The target was ribosome-binding factor A.

Target sequence: MAPYKRSLRVNQVLRQVLAEELERLADADERLRLVTVTAVDTAPDLRHATVYLSSLSEEAADGLAERRAQLQRAVGRQTRMKRTPLLEFLVDPAVVAGGRIDEALRRIHGQDIESGGTDDPAPPER

Starting minibinder: SDKRIREMEELVELMFQDFEDFADRPDGPDFKRFARQVNELMRLVEKLPASNPRVRRLRPQLRTLQRLIREAVERSQ

Structure prediction before any mutation:
């Protein structure tokens, strides 16, 4: 089996397992509530996997570091891999780029304030 | 205003620069988000006077981005 095709299948399984476990951990650890797995990229030899995240604050990074062994055990239990890859957590560059564009759009919308409508509906009675 | 149009021009430049970052996964949520962002900026530009030369330049650039997005989706099917 070609290594890149095995890695693609492993990526999908790891993404699902890690997403489910992170949701569970976020119930008990507020540092992880905004952390979402967007992609996983596993090395062809299956020794390392990069977990791409929607955001990664300093607090979230600390929480992930403290729970890395728990996350790796969940992977081992649910995937039945001979050896669990070492997990590395990074922010997804496509998510970062999309966030910058959203901020720019919000600024462009905010500049409508000077021409903001005087047609606001009357406030509710009282 | 001149500031709003300048920011739109700068955003279009950023969208062209970022296109390649998204194009590897055209079925993914980040590419779909990017497509919506391009369409939203086009809607904002369409509200501006078409007689303004800077607005007239922005429209074809955004149409080019929309075409590139459609082509990337078609190639992935």
């Amino acid at each position: 089996m070609a290594p890149y095709k095995r890695s693609l299948r492993v990526n999908q399984v790891l993404r699902q397992v890690l997403a489910e476990e992170l949701e569970r951990l976020a119930d008990a650890d507020e540092r992880l509530r905004l952390v979402t797995v967007t992609a996983v990229d596993t090395a062809p030899d299956l020794r390392h996997a990069t977990v791409y995240l929607s955001s990664l604050s300093e607090e979230a990074a600390d929480g992930l570091a403290e729970r890395r062994a728990q996350l790796q055990r969940a992977v081992g239990r649910q995937t039945r891999m001979k050896r669990t890859p070492l997990l590395e957590f990074l922010v997804d560059p496509a998510v970062v780029a999309g966030g910058r564009i959203d901020e720019a759009l919000r600024r462009i919308h905010g500049q409508d304030i000077e021409s903001g409508g005087t047609d606001d509906p009357a406030p509710p009675e009282r | 205003s001149d500031k709003r149009i300048r920011e739109m021009e700068e955003l279009v430049e950023l969208m062209f620069q970022d296109f390649e970052d998204f194009a590897d996964r055209p079925d993914g949520p980040d590419f779909k988000r990017f497509a919506r962002q391009v369409n939203e900026l086009m809607r904002l530009v369409e509200k501006l006077p078409a007689s303004n030369p800077r607005v007239r330049r922005l429209r074809p650039q955004l149409r080019t981005l929309q075409r590139l997005i459609r082509e990337a989706v078609e190639r992935s099917q």

All structures and binding effects here were computed predictions, so experiments might show something different.

## Trial 1: Four mutations, two helices

The L14Y, F22L, R33L and L44N variant's predicted grip was far looser than that of the starting design, the first reference. The model could not place it confidently. Binder R33 had formed a salt bridge with target D102, which leucine cannot do, though any of the mutations could have contributed.

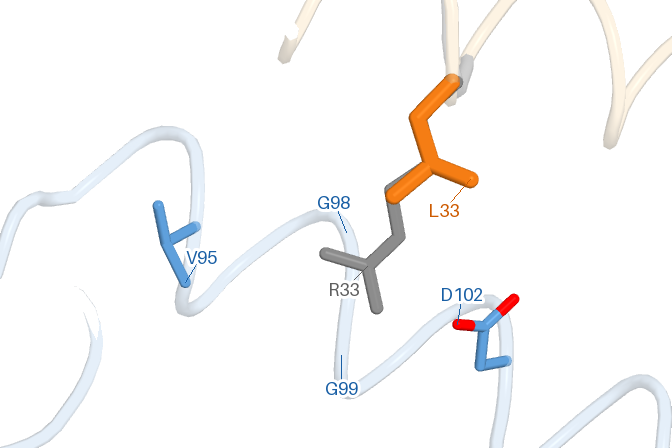
R33L on the reference's pose, with the old side chain gray, the new one orange and target V95, G98, G99 and D102 blue. Dashes in these pictures mark polar contacts in a single prediction; some don't hold up in repeat predictions, and the text doesn't count them.

## Trial 2: Changing charges

Given E7R, L14Y, F22L and Q37D, the model expected greatly diminished binding and found no reliable pose. Binder Q37 had hydrogen-bonded to target D102 and the backbone of G98. An aspartate there might repel D102, but its effect was not isolated.

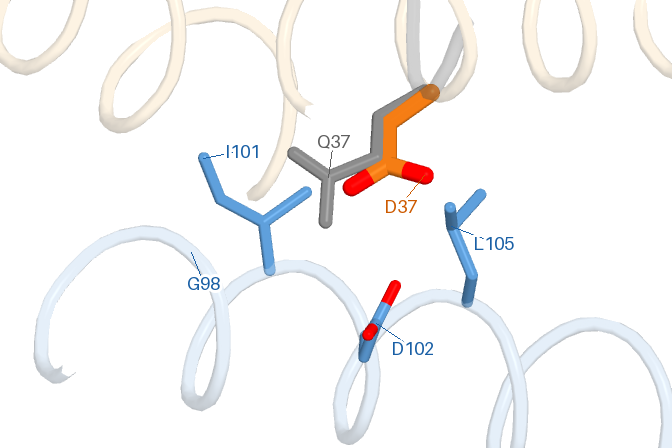
Q37D on the reference's pose, beside target G98, I101, D102 and L105.

## Trial 3: Along the first helix

Versus the reference, S1N, K3Y, E7N and D18M together were predicted to bind about equally well. Binder N7 preserved glutamate's contact with target I108 and hydrogen bond to Q111. Binder position 18 exchanged a salt bridge with target R100 for packing against A97, suggesting that the bridge was replaceable.

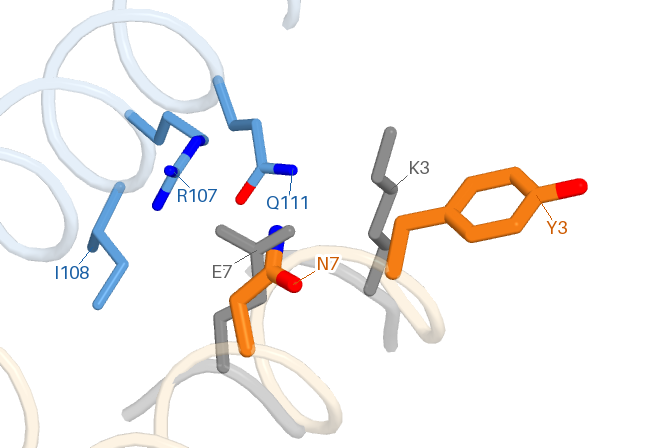
E7N and K3Y beside target R107, I108 and Q111.

## Trial 4: Lysine and tyrosine

Following R4K and F22Y, the binder was expected to bind much less tightly, and its placement became uncertain. Binder R4 had hydrogen-bonded to the backbone of target I108 and paired with D112, while binder F22 lay against target A94 and A97. Tyrosine's hydroxyl may suit that nonpolar patch poorly, although neither mutation was tested alone.

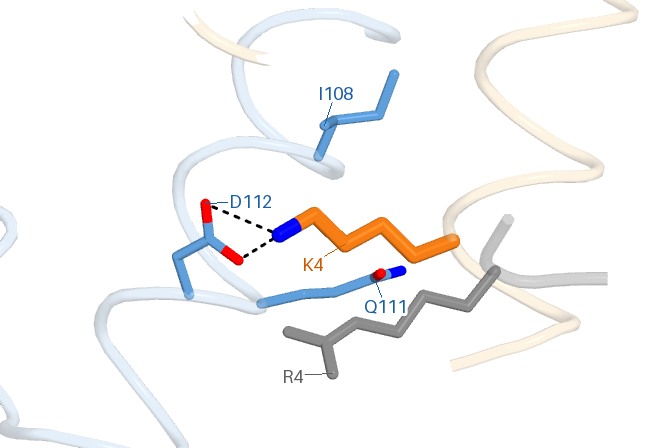
R4K beside target I108, Q111 and D112.

## Trial 5: Rearranging aromatics

The modelled grip of the R4K, L11F, F22R and R33Y variant was far looser than the reference's. No convincing complex emerged. Binder L11 had nestled among target I101, A104 and L105, where phenylalanine might be too bulky. Putting charge at binder position 22 or losing R33's salt bridge could also have mattered.

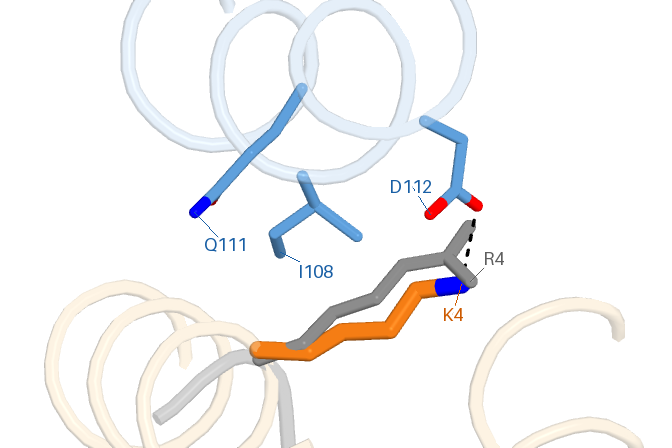
R4K with target I108, Q111 and D112 nearby.

## Trial 6: Replacing four charged residues

Given R4L, E7L, D18N and D24K, the model expected improved binding, and this variant became the reference. Both new leucines packed against target I108 and Q111, with binder L7 also reaching target R107. Binder N18 met target A97, while binder K24 made no lasting contact. Elsewhere, binder L11 gained packing with target I108, and binder L14 with target I101.

Broader nonpolar contact plausibly outweighed the lost hydrogen bonds and the lost salt bridges to target D112 and R100, but the credit belonged to the mutations as a set.

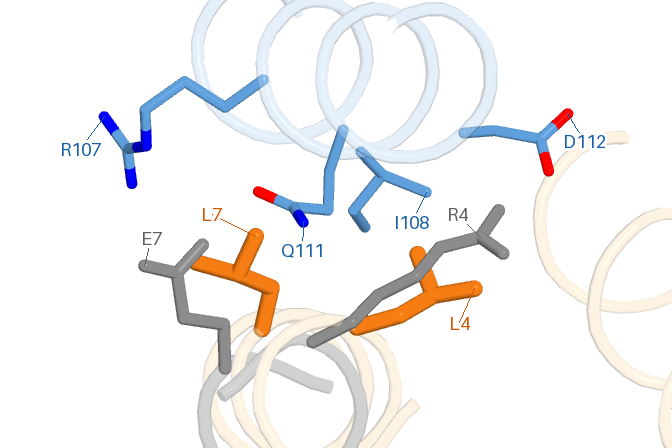
R4L and E7L beside target R107, I108, Q111 and D112.

## Trial 7: Both ends of the first helix

Versus the new reference, K3R with D21I bound about equally well in the model. Binder R3 rested against target Q111 as lysine had. Binder I21 kept the contact with target P93 and added A94, without an evident benefit, and neither mutation was kept.

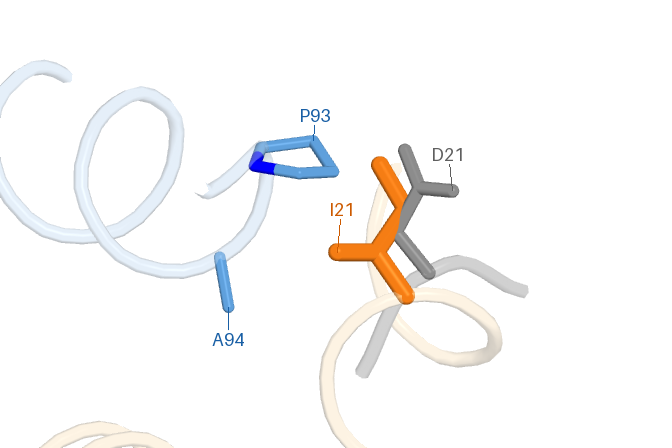
D21I beside target P93 and A94.

## Trial 8: Four nonpolar positions

Following L7Y, M8L, F34T and L44D, the binder was predicted to hold on much less tightly, with no dependable pose. Binder L7 and M8 had covered target I108, while binder F34 and L44 met target I101 and H109, respectively. Reshaping so much of the nonpolar face probably disrupted its fit.

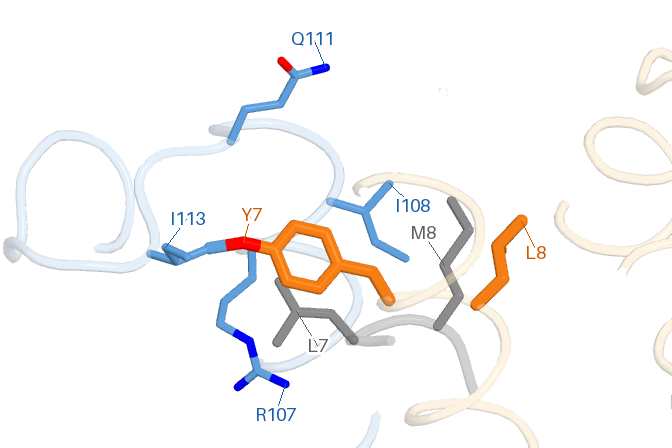
L7Y and M8L beside target R107, I108, Q111 and I113.

## Trial 9: Two tryptophans

The F22W and F34W variant's predicted grip was far looser, and the model could not settle on a placement. In the reference, binder F22 lay across target A94, A97, G98 and I101, and binder F34 also touched I101. The larger rings may not have fitted so close to the target helix.

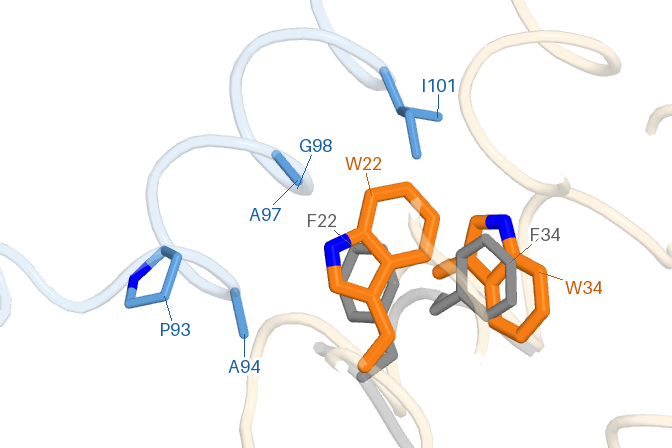
F22W and F34W on the reference's pose, beside target P93, A94, A97, G98 and I101.

## Trial 10: Branched side chains

Given F22V and D30I, the model expected essentially unaltered binding. Binder V22 reached only target A97, and some packing elsewhere on the binder's first helix disappeared. Meanwhile, binder I30 touched target A94 and V95 and removed a negative charge near D92. A loss and a gain may have cancelled, and the reference stayed.

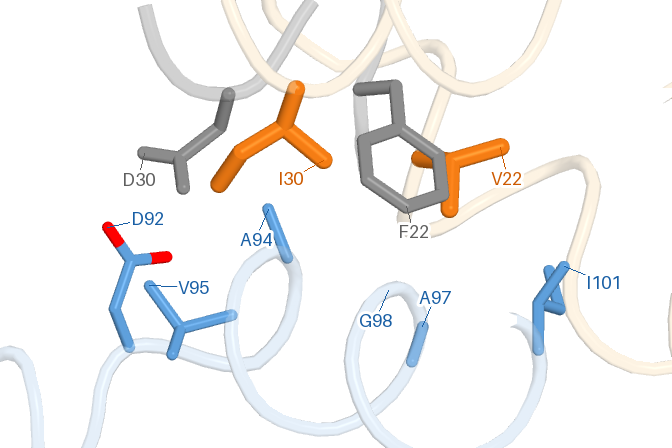
F22V and D30I beside target D92, A94, V95, A97, G98 and I101.

## Trial 11: Across the binding face

Versus the reference, L7V, L14K, R33M and E40N were predicted to bind far worse, leaving no trustworthy complex to inspect. Binder L14 had leaned on target R100 and I101, so lysine might have met repulsion from the arginine. Methionine also could not retain binder R33's salt bridge to target D102.

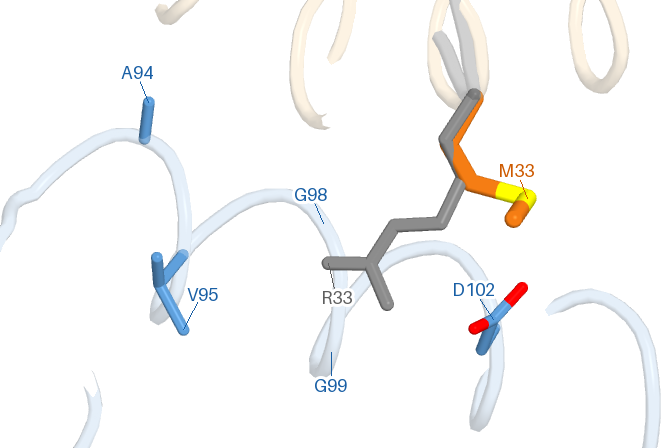
R33M on the reference's pose, beside target A94, V95, G98, G99 and D102.

## Trial 12: Replacing two aspartates

Following D21I and D30Q, the binder was expected to bind more tightly, and it became the reference. Binder I21 packed against target P93 and A94. Binder Q30 met target A94 and V95 without placing a like charge beside D92, and binder R25 switched its salt bridge from target D92 to target D41.

Less repulsion and more packing offered a plausible explanation. D21I had made little difference alongside K3R, which pointed toward D30Q, though the two mutations may have worked together.

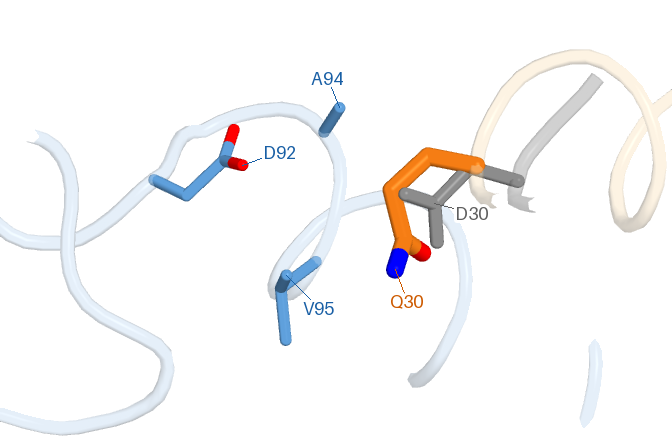
D30Q beside target D92, A94 and V95.

## Trial 13: Trading leucine and arginine

The computed grip of the L4R and R57L variant was no clearly tighter or looser than the new reference's. Binder R4 regained its salt bridge with target D112 and hydrogen bond to the I108 backbone, while binder position 57 stayed off the interface. Position 4 apparently accepted either polar bonding or simple packing.

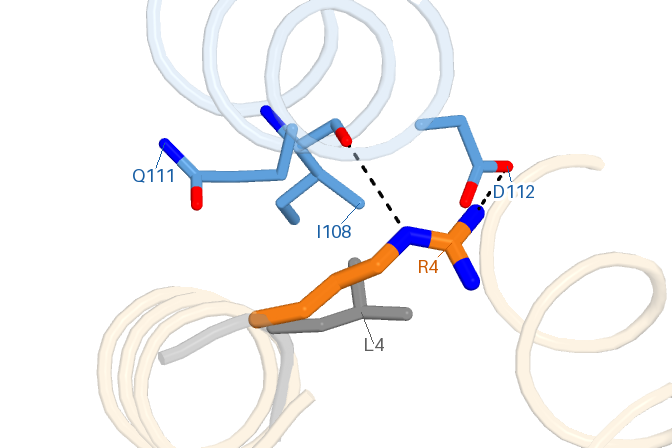
L4R beside target I108, Q111 and D112.

## Trial 14: Glutamine and valine

Given K3Q and L11V, the model expected roughly unchanged binding. Binder Q3 only grazed target Q111, and binder V11 kept target A104 but lost I101, L105 and I108. The contacts did not explain why this cost so little.

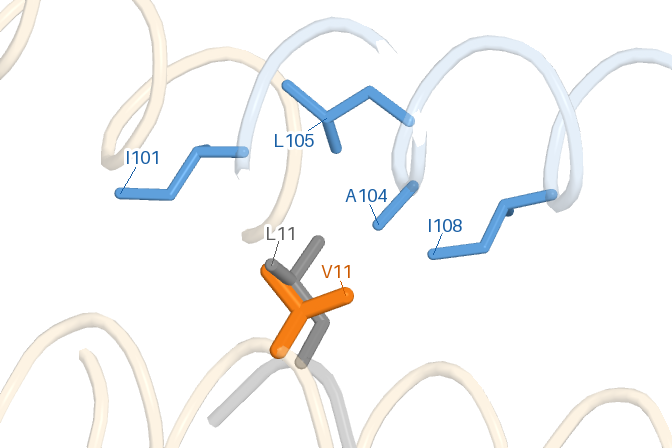
L11V beside target I101, A104, L105 and I108.

## Trial 15: Exchanging acids

Versus the reference, E13D with D27E was predicted to bind about as well. Both mutations preserved charge at positions with no stable target contact. Binder R25 lost its salt bridge to target D41, suggesting that this pairing was dispensable.

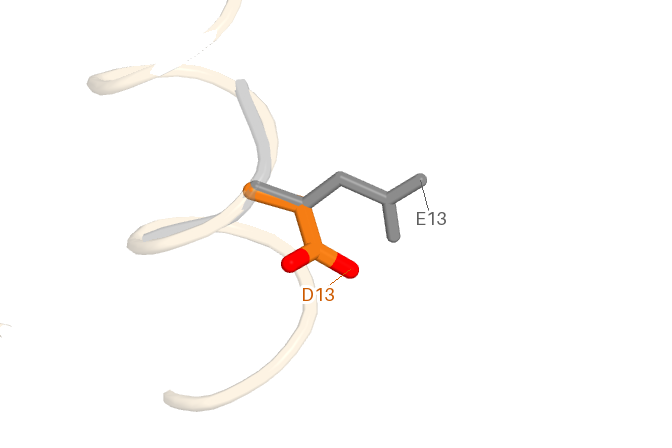
E13D, with no target residue close enough to draw.

## Trial 16: Asparagine and lysine

Following S1N and L11K, the binder was predicted to bind much less tightly and could not be positioned reliably. Binder S1 had merely brushed target S115, and S1N had been tolerated in trial 3. The likelier cause was L11K, which would bury a charge among target I101, A104, L105 and I108.

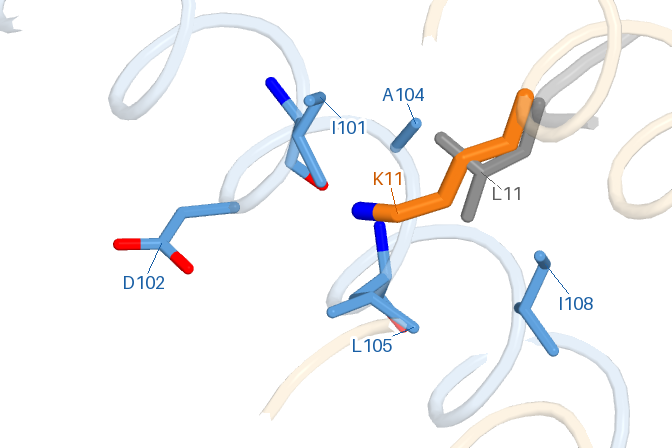
L11K on the reference's pose, beside target I101, D102, A104, L105 and I108.

## Trial 17: All three helices

The E13D, N18T, Q30N and L68M variant's modelled grip was looser than the reference's. Binder positions 13 and 68 stayed off the interface, and T18 still met target A97. The shorter binder N30 no longer reached target V95, and binder Q37 lost its hydrogen bond to the backbone of target G98. Those losses may explain the decline, although no mutation was isolated.

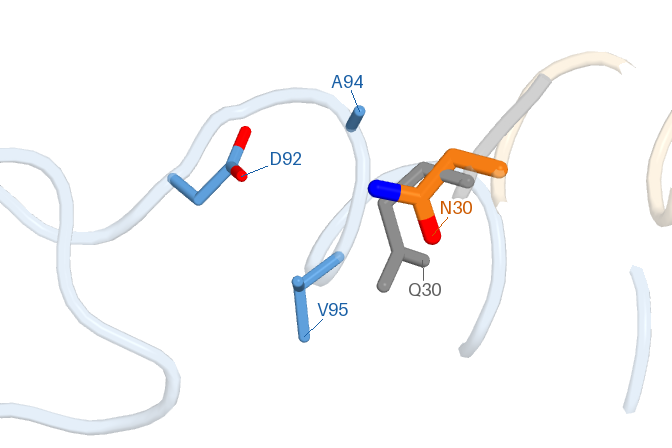
Q30N beside target D92, A94 and V95.

## The final design

The best design came from trial 12 and carried R4L, E7L, D18N, D21I, D24K and D30Q. It was predicted to bind far better than the start, with a confidently modelled interface in which binder K24 and R25 both paired with target D41.

Final sequence: SDKLIRLMEELVELMFQNFEIFAKRPDGPQFKRFARQVNELMRLVEKLPASNPRVRRLRPQLRTLQRLIREAVERSQ

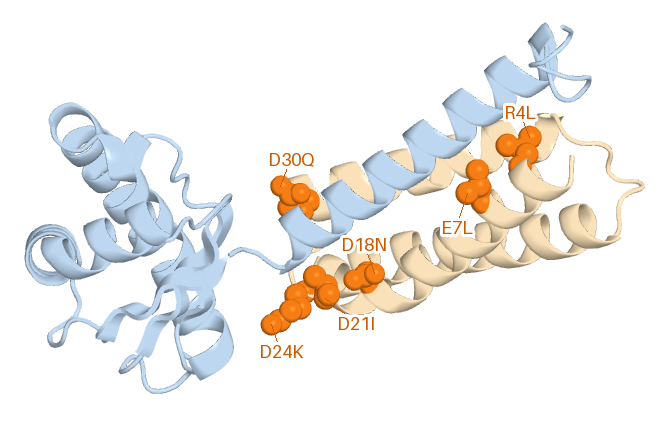
The final complex, with the target pale blue, the binder pale orange and side chains that differ from the start as orange spheres.

## What this target wants

The predictions favored a nonpolar binder face along the target helix from P93 to Q111. Binder L4, L7 and M8 covered target I108, while binder L11, L14, M15, F34 and L41 lined the patch around target I101 and L105. Binder I21 and F22 covered the small residues near the helix's start.

Polar side chains bordered that face. Binder R33 and Q37 engaged target D102, and binder E40 hydrogen-bonded to target H109. Every variant changing these fared far worse in the model, though always with other mutations present. Binder position 30 appeared to prefer an uncharged side chain long enough to reach target V95, such as glutamine.

In the combinations tried, the binder tolerated arginine at position 4 and valine at 11 or 22. The predictions argued against charge at binder position 11, larger rings at 22 and 34, and acidic side chains facing target D92 or D102.